# Designing a nanobody against a Parcubacteria signal recognition particle protein

The target is the Parcubacteria group's RNA signal recognition particle protein, possibly just one domain: MAKYVDGFVFTVPEKNLSIYKKMAKEASVVWKKFGALDYKECRANNLSPDMHGMKAWSFPKMVKPKQGEEIWFSFIVYKSKKDRDAVNKKVMEYFNKKYANVEMKMPFDMKRFCTAGFTVEVE

The starting nanobody, numbered sequentially along its chain: QVQLVESGGGLVQPGGSLRLSCAASGFTSSLFYMAWFRQAPGKEREGVSWLNLLFDYTTYVDSVKDRFTISRHNANNTVYLQMNMLKPEDTAIYYCAASRRLFIDRSEKEFDYWGQGTQVTVSS

The predicted pose of the binder on its target:
Amino acid sequence: MAKYVDGFVFTVPEKNLSIYKKMAKEASVVWKKFGALDYKECRANNLSPDMHGMKAWSFPKMVKPKQGEEIWFSFIVYKSKKDRDAVNKKVMEYFNKKYANVEMKMPFDMKRFCTAGFTVEVE
Amino acid sequence: QVQLVESGGGLVQPGGSLRLSCAASGFTSSLFYMAWFRQAPGKEREGVSWLNLLFDYTTYVDSVKDRFTISRHNANNTVYLQMNMLKPEDTAIYYCAASRRLFIDRSEKEFDYWGQGTQVTVSS
């Protein structure tokens, strides 16, 4: 049974850190409640590691954050792809019910947001 | 600032299939939902299928479940509705709709952007 990961790379304006962390904390509780194995929201610390002369691509070149924005790397771990779909169905039903008809302002810019699903090949 | 253009409608016999397309253009980067609605003659517009673009979560009205499939093309801003096992009661104008809301109650009031519609006629 191969575990599965939803991965996210995006930016959050520094001024929105508190608001985003509140949203992320609620999301963490709900995803875990419905069966996610792990949930992490990671704020960038070192975007310029020493590559010892090697040419490498970088998160800033990929994401192109605006002034005053911080890069985040976040992920959700599931038992399998099938389990990921079941968990997400329950999470979406919960949030659709709770936040229907509520105008929710996203605390970050979707132009600098990407997500994908990944199969865990090695543990 | 978002334009939606439907295509793929037409006349089909009962039991047949059609594939509708909805191409989105303009400022699409923060659209979180796309959906199909339909309006039959003399009836109110009703939701058919919904797709959350961030989580790939899909839902359907019960009357089309297991017959219709909503999907999207990853490389462009096009959403599809594959309609199989079509019935005369599926005859309607089909509208593509889009929303910047991450969470919705599936009603048409949650959708700010609408296409002009494409006619689907199922006739024996």
């Amino acid at each position: 049974m191969a575990k599965y990961v939803d991965g996210f790379v995006f930016t959050v304006p520094e001024k929105n850190l508190s608001i985003y962390k509140k949203m992320a904390k609620e999301a963490s509780v709900v995803w875990k409640k419905f069966g996610a194995l792990d949930y992490k929201e990671c704020r960038a610390n070192n975007l310029s590691p020493d590559m010892h002369g090697m040419k490498a691509w970088s998160f800033p070149k990929m994401v192109k954050p605006k002034q005053g924005e911080e890069i985040w790397f976040s992920f959700i771990v599931y038992k399998s792809k099938k389990d990921r779909d079941a968990v997400n169905k329950k999470v979406m039903e919960y949030f659709n019910k709770k936040y229907a008809n509520v105008e929710m302002k996203m605390p970050f810019d979707m132009k600098r947001f990407c997500t994908a699903g990944f199969t865990v090949e090695v543990e | 600032q978002v334009q939606l253009v439907e295509s793929g409608g037409g006349l089909v016999q009962p039991g047949g299939s059609l594939r509708l397309s909805c191409a989105a253009s303009g400022f699409t980067s923060s659209l979180f939902y796309m959906a199909w609605f339909r309006q039959a003659p003399g009836k109110e517009r009703e939701g058919v299928s919904w797709l959350n673009l961030l989580f790939d979560y899909t839902t359907y009205v019960d009357s089309v479940k297991d017959r219709f499939t909503i999907s999207r093309h990853n490389a462009n801003n096009t959403v599809y509705l594959q309609m199989n096992m079509l019935k005369p009661e599926d005859t309607a104008i089909y509208y593509c709709a889009a929303s910047r809301r991450l969470f919705i109650d599936r009603s048409e009031k949650e959708f700010d952007y609408w296409g002009q519609g494409t006619q689907v006629t199922v006739s024996s």

All structures and binding outcomes here come from computer prediction, not measurement.

## Round 1: N52Q+K109S

Would we expect N52Q+K109S to bind less well than the starting design? Yes, its predicted binding is weaker. In CDR2, the longer Q52 rests against target M92 as N52 does. In CDR3, S109 gives up lysine's faint contact with target N101. Binder F55 reaches target F8, but binder D105 loses its hydrogen bond to N101, which may be the cost. The start remains the working design.

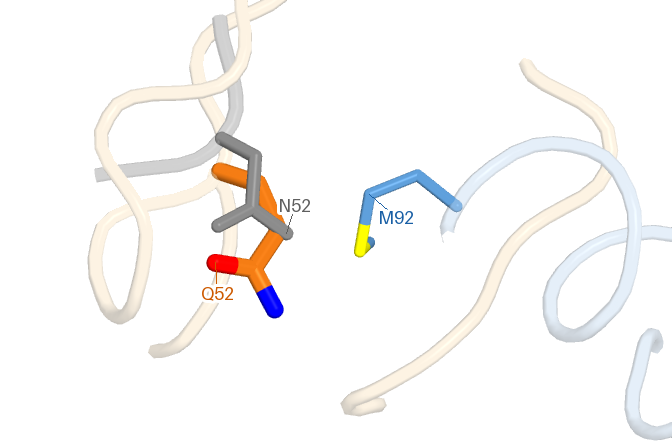
N52Q beside target M92, with the old side chain gray, the new one orange and target residues blue. Dashes in these pictures mark polar contacts in a single prediction; the discussion ignores those that don't recur across predictions.

## Round 2: S29Y+F32Y+L102Y+F103G

Does S29Y+F32Y+L102Y+F103G improve predicted binding, or is it a liability? It is a severe liability, and no reliable pose emerges. Glycine removes the CDR3 ring lying against target M92, F95, Y99 and M104, plausibly a major loss. The tyrosines also alter contacts with target K111, M106 and M110, so blame cannot be assigned.

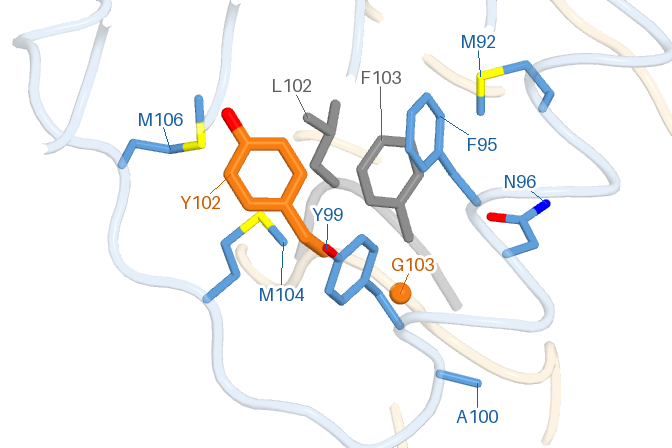
F103G and L102Y overlaid on the earlier pose, near target F95, Y99 and M106.

## Round 3: S29T+L54F+R101K+F103W

Would S29T+L54F+R101K+F103W bind better or worse than the working design? Far worse, by prediction, with its placement uncertain. S29T and R101K are conservative, whereas the others enlarge side chains already touching the target: L54 at F113, and F103 around F95. Crowding is one possible cause.

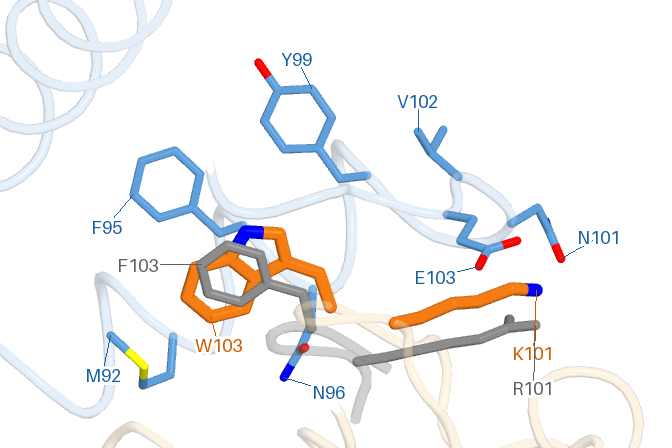
F103W and R101K near target F95, Y99 and N101.

## Round 4: L102Y+F103K+I104N+E110F

Would we expect L102Y+F103K+I104N+E110F to bind less well? Yes, its predicted binding is far weaker, without a dependable pose. Lysine brings charge to F103's hydrophobic site, and F110 cannot make glutamate's side-chain hydrogen bond to the target's N101 backbone. Either could hurt.

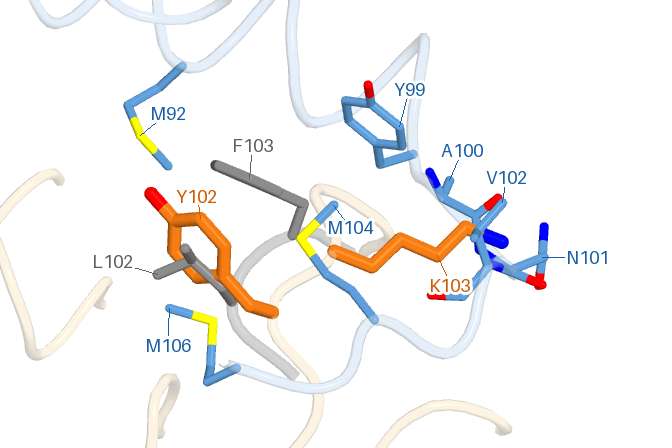
F103K and L102Y overlaid on the earlier pose, near target Y99, M104 and M106.

## Round 5: Y33P+L54Y+R101K+F103I

Is Y33P+L54Y+R101K+F103I a help or a liability? A heavy liability, the prediction says, with no trustworthy pose. Proline removes the CDR1 hydroxyl available to bond with target N96 and constrains the backbone. Isoleucine keeps position 103 hydrophobic but lacks the flat ring that may suit target F95 and Y99.

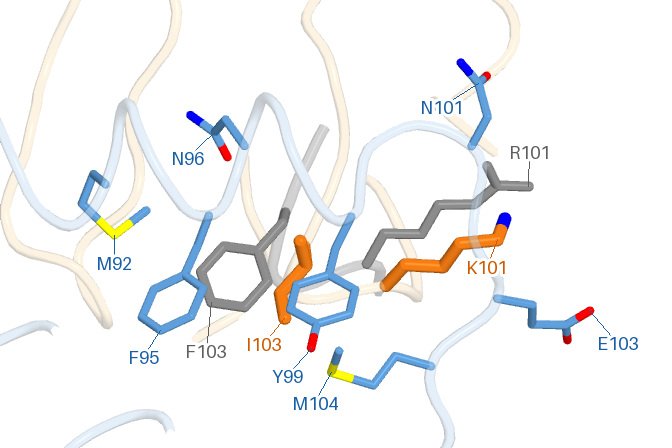
F103I and R101K overlaid on the earlier pose, near target F95, Y99 and N101.

## Round 6: Y33M+F103Y

Would Y33M+F103Y bind better or worse? Much worse is the prediction, again without a settled pose. Methionine gives up both Y33's ring and its hydrogen bond to target N96, while Y103 adds a hydroxyl in largely nonpolar surroundings. Their effects cannot be separated.

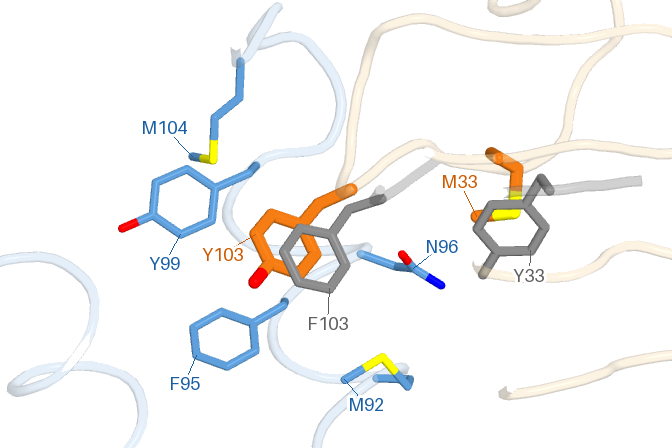
F103Y and Y33M near target F95, N96 and Y99.

## Round 7: S30V+F55V

Would we anticipate S30V+F55V binding less well? No, comparable binding is predicted, and the working design stays. Position 30 makes no lasting contact either way. V55 loses target W31 but keeps M92 and the backbone hydrogen bond to R84, so the ring seems dispensable here. Binder Y57 gains target E93, while binder L102 leaves target M106.

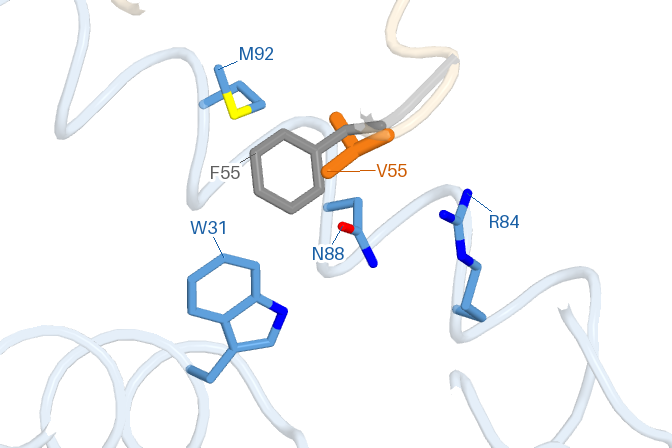
F55V among target W31, R84, N88 and M92.

## Round 8: Y33W+M34V+N52Q+L54I

Does Y33W+M34V+N52Q+L54I improve binding or harm it? It improves predicted binding and becomes the working design. W33 lays a broad ring against target N96 in place of a hydrogen bond. Q52 and I54 retain target M92 and F113, respectively, while V34 stays off the interface. Binder F55 gains target F8 and N88, though F103 leaves M92 and the hydrogen bonds to target N101 disappear.

Closer packing may outweigh those losses, but no single mutation earns the credit. Notice that N52Q also appears in round 1's variant, which is predicted to be weaker than the start.

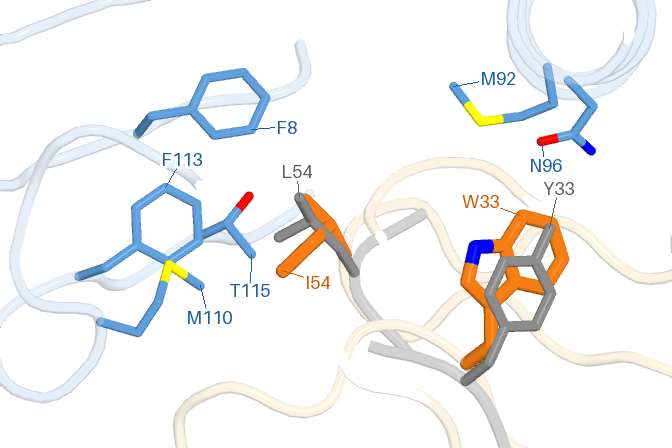
L54I and Y33W near target M92, N96 and F113.

## Round 9: S30N+I54V+L102G+F103Y

Would S30N+I54V+L102G+F103Y bind better or worse than the new working design? Far worse, by prediction. G102 loses leucine's contact with target M106, and binder F55 leaves target N88. Yet Y103 keeps its neighbors and adds target N96, V54 adds M110, and N30 grazes the same loop. Added contacts do not guarantee a better fit.

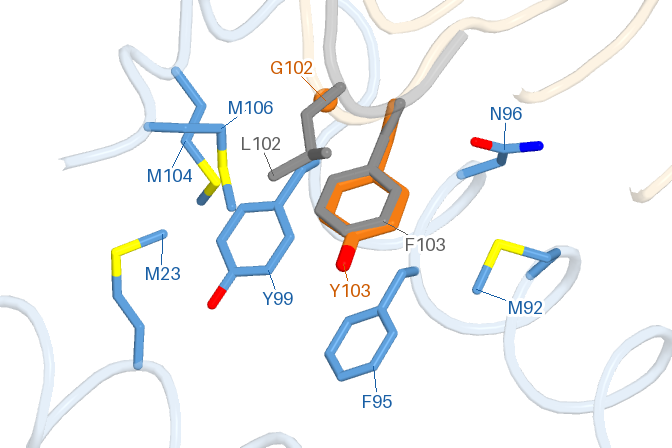
F103Y and L102G near target F95, Y99 and M106.

## Round 10: Q52F+F55W+R101H+R106E

Should Q52F+F55W+R101H+R106E be expected to weaken binding? Yes, greatly, and the pose is unreliable. Larger side chains at 52 and 55 may crowd target M92 and F55's site by F8 and W31. The CDR3 mutations remove positive charge from positions with little or no target contact.

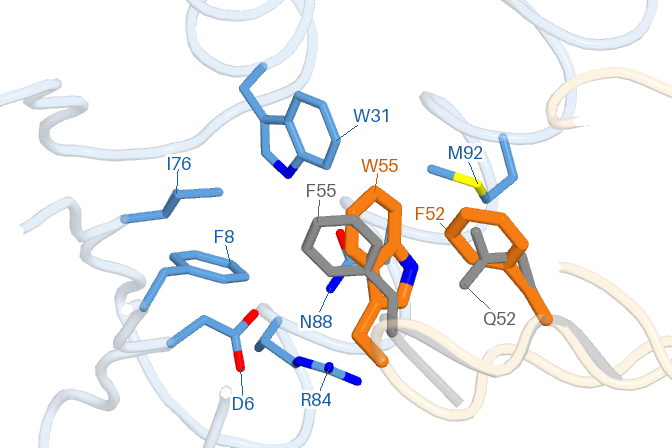
F55W and Q52F overlaid on the earlier pose, near target F8, W31 and M92.

## Round 11: S30E+E110S

Is S30E+E110S an improvement or a liability? A predicted improvement, and it is carried forward. Binder S30 only brushes target M110, binder E110 only brushes target N101, and neither replacement keeps a lasting contact. The pair moves a negative charge from CDR3 to CDR1, but the contacts do not explain the gain.

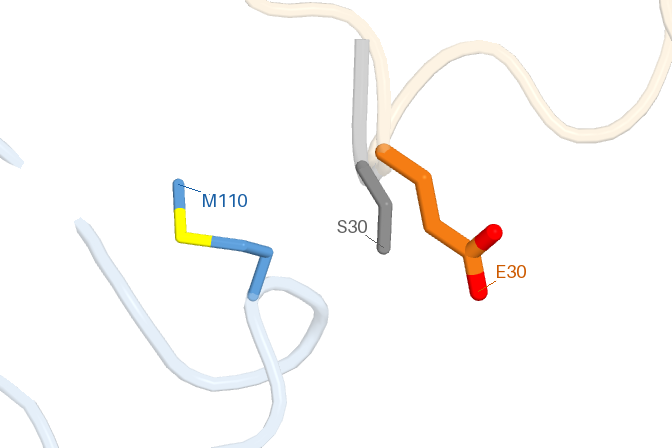
S30E near target M110.

## Round 12: I54V+L102F+F103Y+I104F

Would I54V+L102F+F103Y+I104F bind better or worse? Its predicted binding is much worse. Binder F104 loses the backbone hydrogen bond to target N96, and F102 keeps target M106 but loses M104. Y103 holds its contacts and V54 adds target M110. Adjacent bulky rings may distort CDR3.

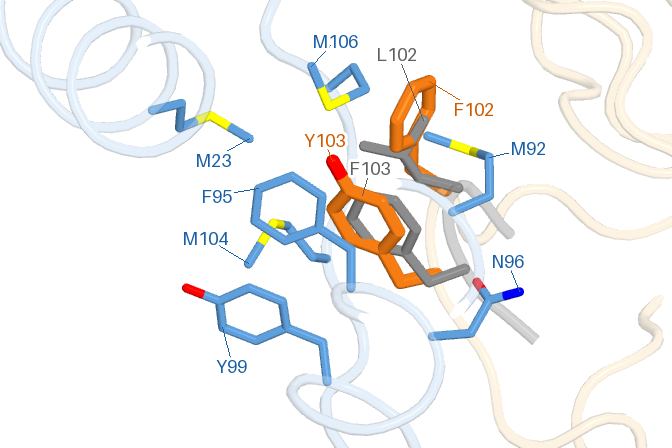
F103Y and L102F near target Y99, M104 and M106.

## Round 13: S29T+F32S+F55Y+F103M

Would we expect S29T+F32S+F55Y+F103M to bind less well? Yes, far less well is the forecast, with no credible pose. Serine removes the CDR1 ring covering target M106 and M110, and flexible methionine replaces the ring against target F95 and Y99. Losing both plausibly undermines the hydrophobic interface.

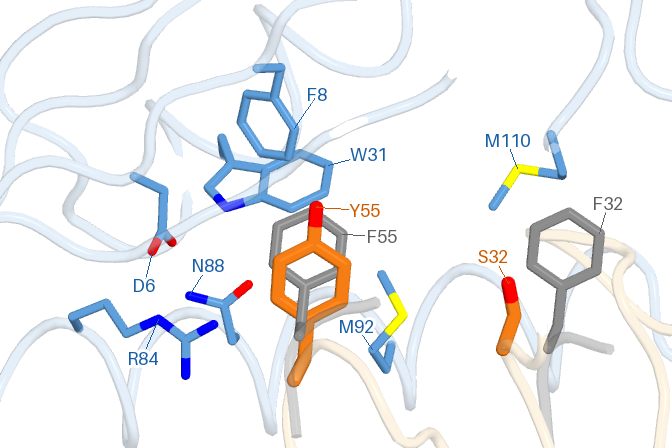
F55Y and F32S near target F8, W31 and M110.

## Round 14: F32W+Y57W+F103L+I104S

Does F32W+Y57W+F103L+I104S help or hinder? It badly hinders predicted binding and leaves the pose in doubt. The tryptophans need more room beside target M106, M110 and K89, and W57 lacks the hydroxyl with which Y57 can bond to target E93. Leucine, though hydrophobic, may fill F103's site poorly.

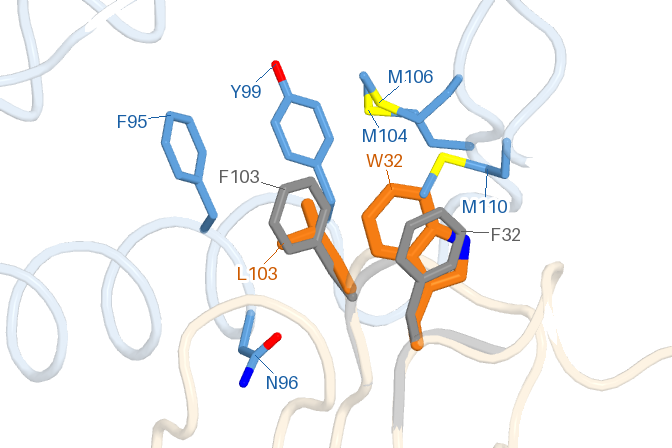
F103L and F32W overlaid on the earlier pose, near target F95, Y99 and M110.

## Round 15: S29R+W33F+F55M+L102D

Would S29R+W33F+F55M+L102D bind better or worse? Far worse in the prediction, with no convincing placement. Aspartate puts charge where leucine meets target M104 and M106, and arginine may repel target K111. The rings facing target N96 and W31 also shrink or vanish, so several causes are possible.

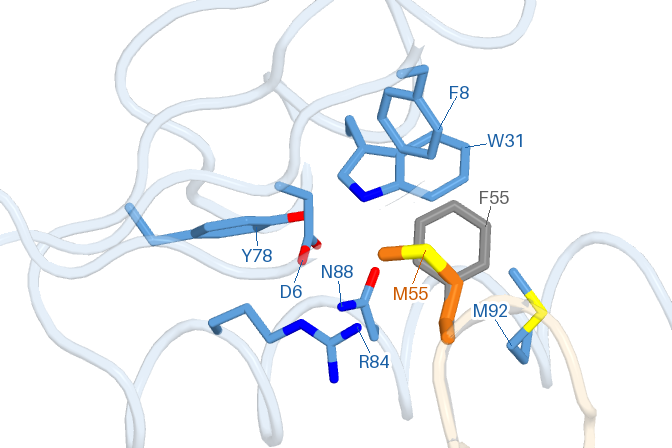
F55M overlaid on the earlier pose, near target F8, W31 and M92.

## Round 16: Q52D+Y57H+L102P+F103Y

Is Q52D+Y57H+L102P+F103Y expected to bind less well? Yes, its predicted binding is far weaker. The shorter, charged D52 only skims target M92, H57 loses the hydrogen bond to target E93, and P102 loses target M104. Binder W33 and Y103 reach M92 as F55 leaves it, apparently without making up the losses.

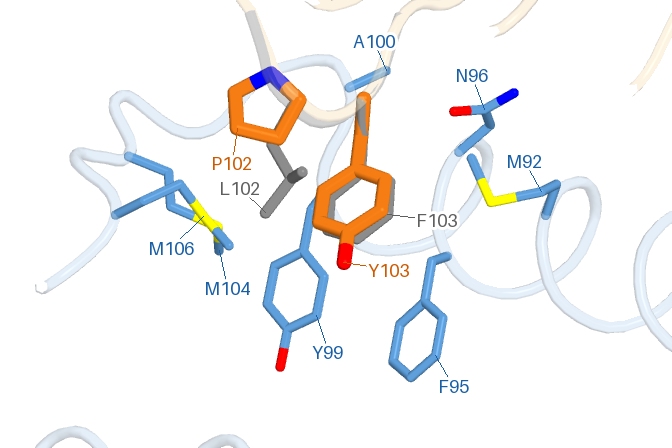
F103Y and L102P near target M92, Y99 and M104.

## Round 17: S29D+Q52Y+F55Y+D105L

Does S29D+Q52Y+F55Y+D105L improve binding, or is it a liability? It is a predicted liability. Binder D29 and D56 form salt bridges with target K111 and R84, respectively, and Y55 hydrogen-bonds to target D6 and N88. Y52 and L105 keep their neighbors. However, binder F32 leaves target M106, I54 leaves F113, and Y57 leaves K89. The polar gains seem not to repay that lost packing.

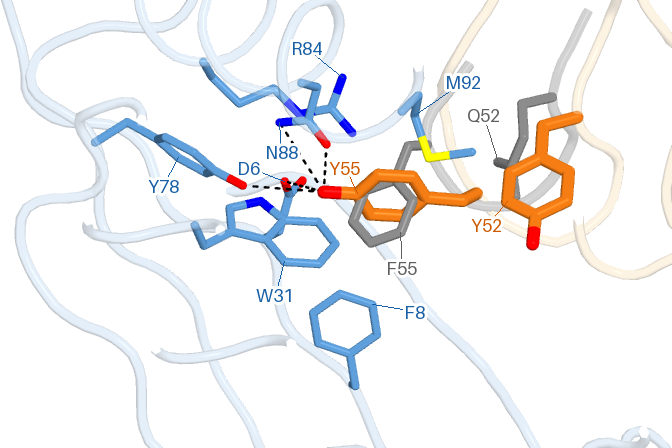
F55Y and Q52Y near target D6, R84, N88 and M92.

## What the target asks of a binder

The best design comes from round 11 and carries S30E+Y33W+M34V+N52Q+L54I+E110S. It has a confidently modelled interface and far better predicted binding than the start.

Its sequence is: QVQLVESGGGLVQPGGSLRLSCAASGFTSELFWVAWFRQAPGKEREGVSWLQLIFDYTTYVDSVKDRFTISRHNANNTVYLQMNMLKPEDTAIYYCAASRRLFIDRSEKSFDYWGQGTQVTVSS

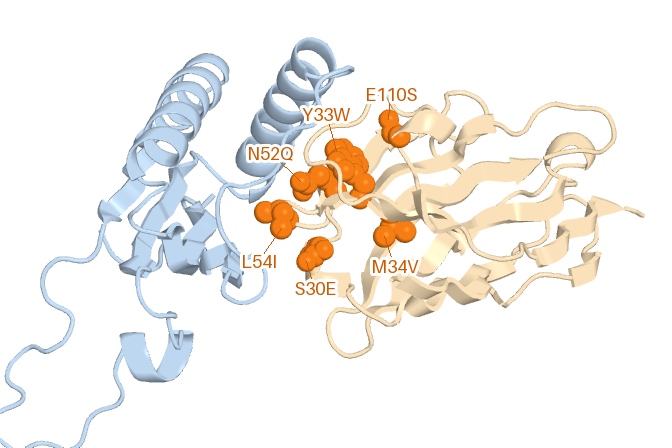
The final complex, with the target pale blue, the binder pale orange and side chains differing from the start as orange spheres.

The predictions favor hydrophobic coverage of the target's methionines and aromatic rings. In CDR3, they favor F103 against target F95, Y99 and M104. Every variant replacing it fares far worse, even with tyrosine, although none changes it alone. Beside it, L102 covers target M104 and M106, and the backbone of I104 bonds to target N96.

In CDR1, the favored design sets aromatic F32 against target M106 and M110, and W33 against N96. In CDR2, it pairs Q52 with target M92, aliphatic I54 with F113, and Y57 with K89, M92 and E93. F55 covers target F8 and W31 and bonds through its backbone to R84, though an earlier valine variant performs comparably to the start.

The predictions argue against charge or glycine at binder positions 102 and 103, extra bulk at snug sites, and trading hydrophobic packing for polar bonds. Since every round combines mutations, these preferences remain inferences.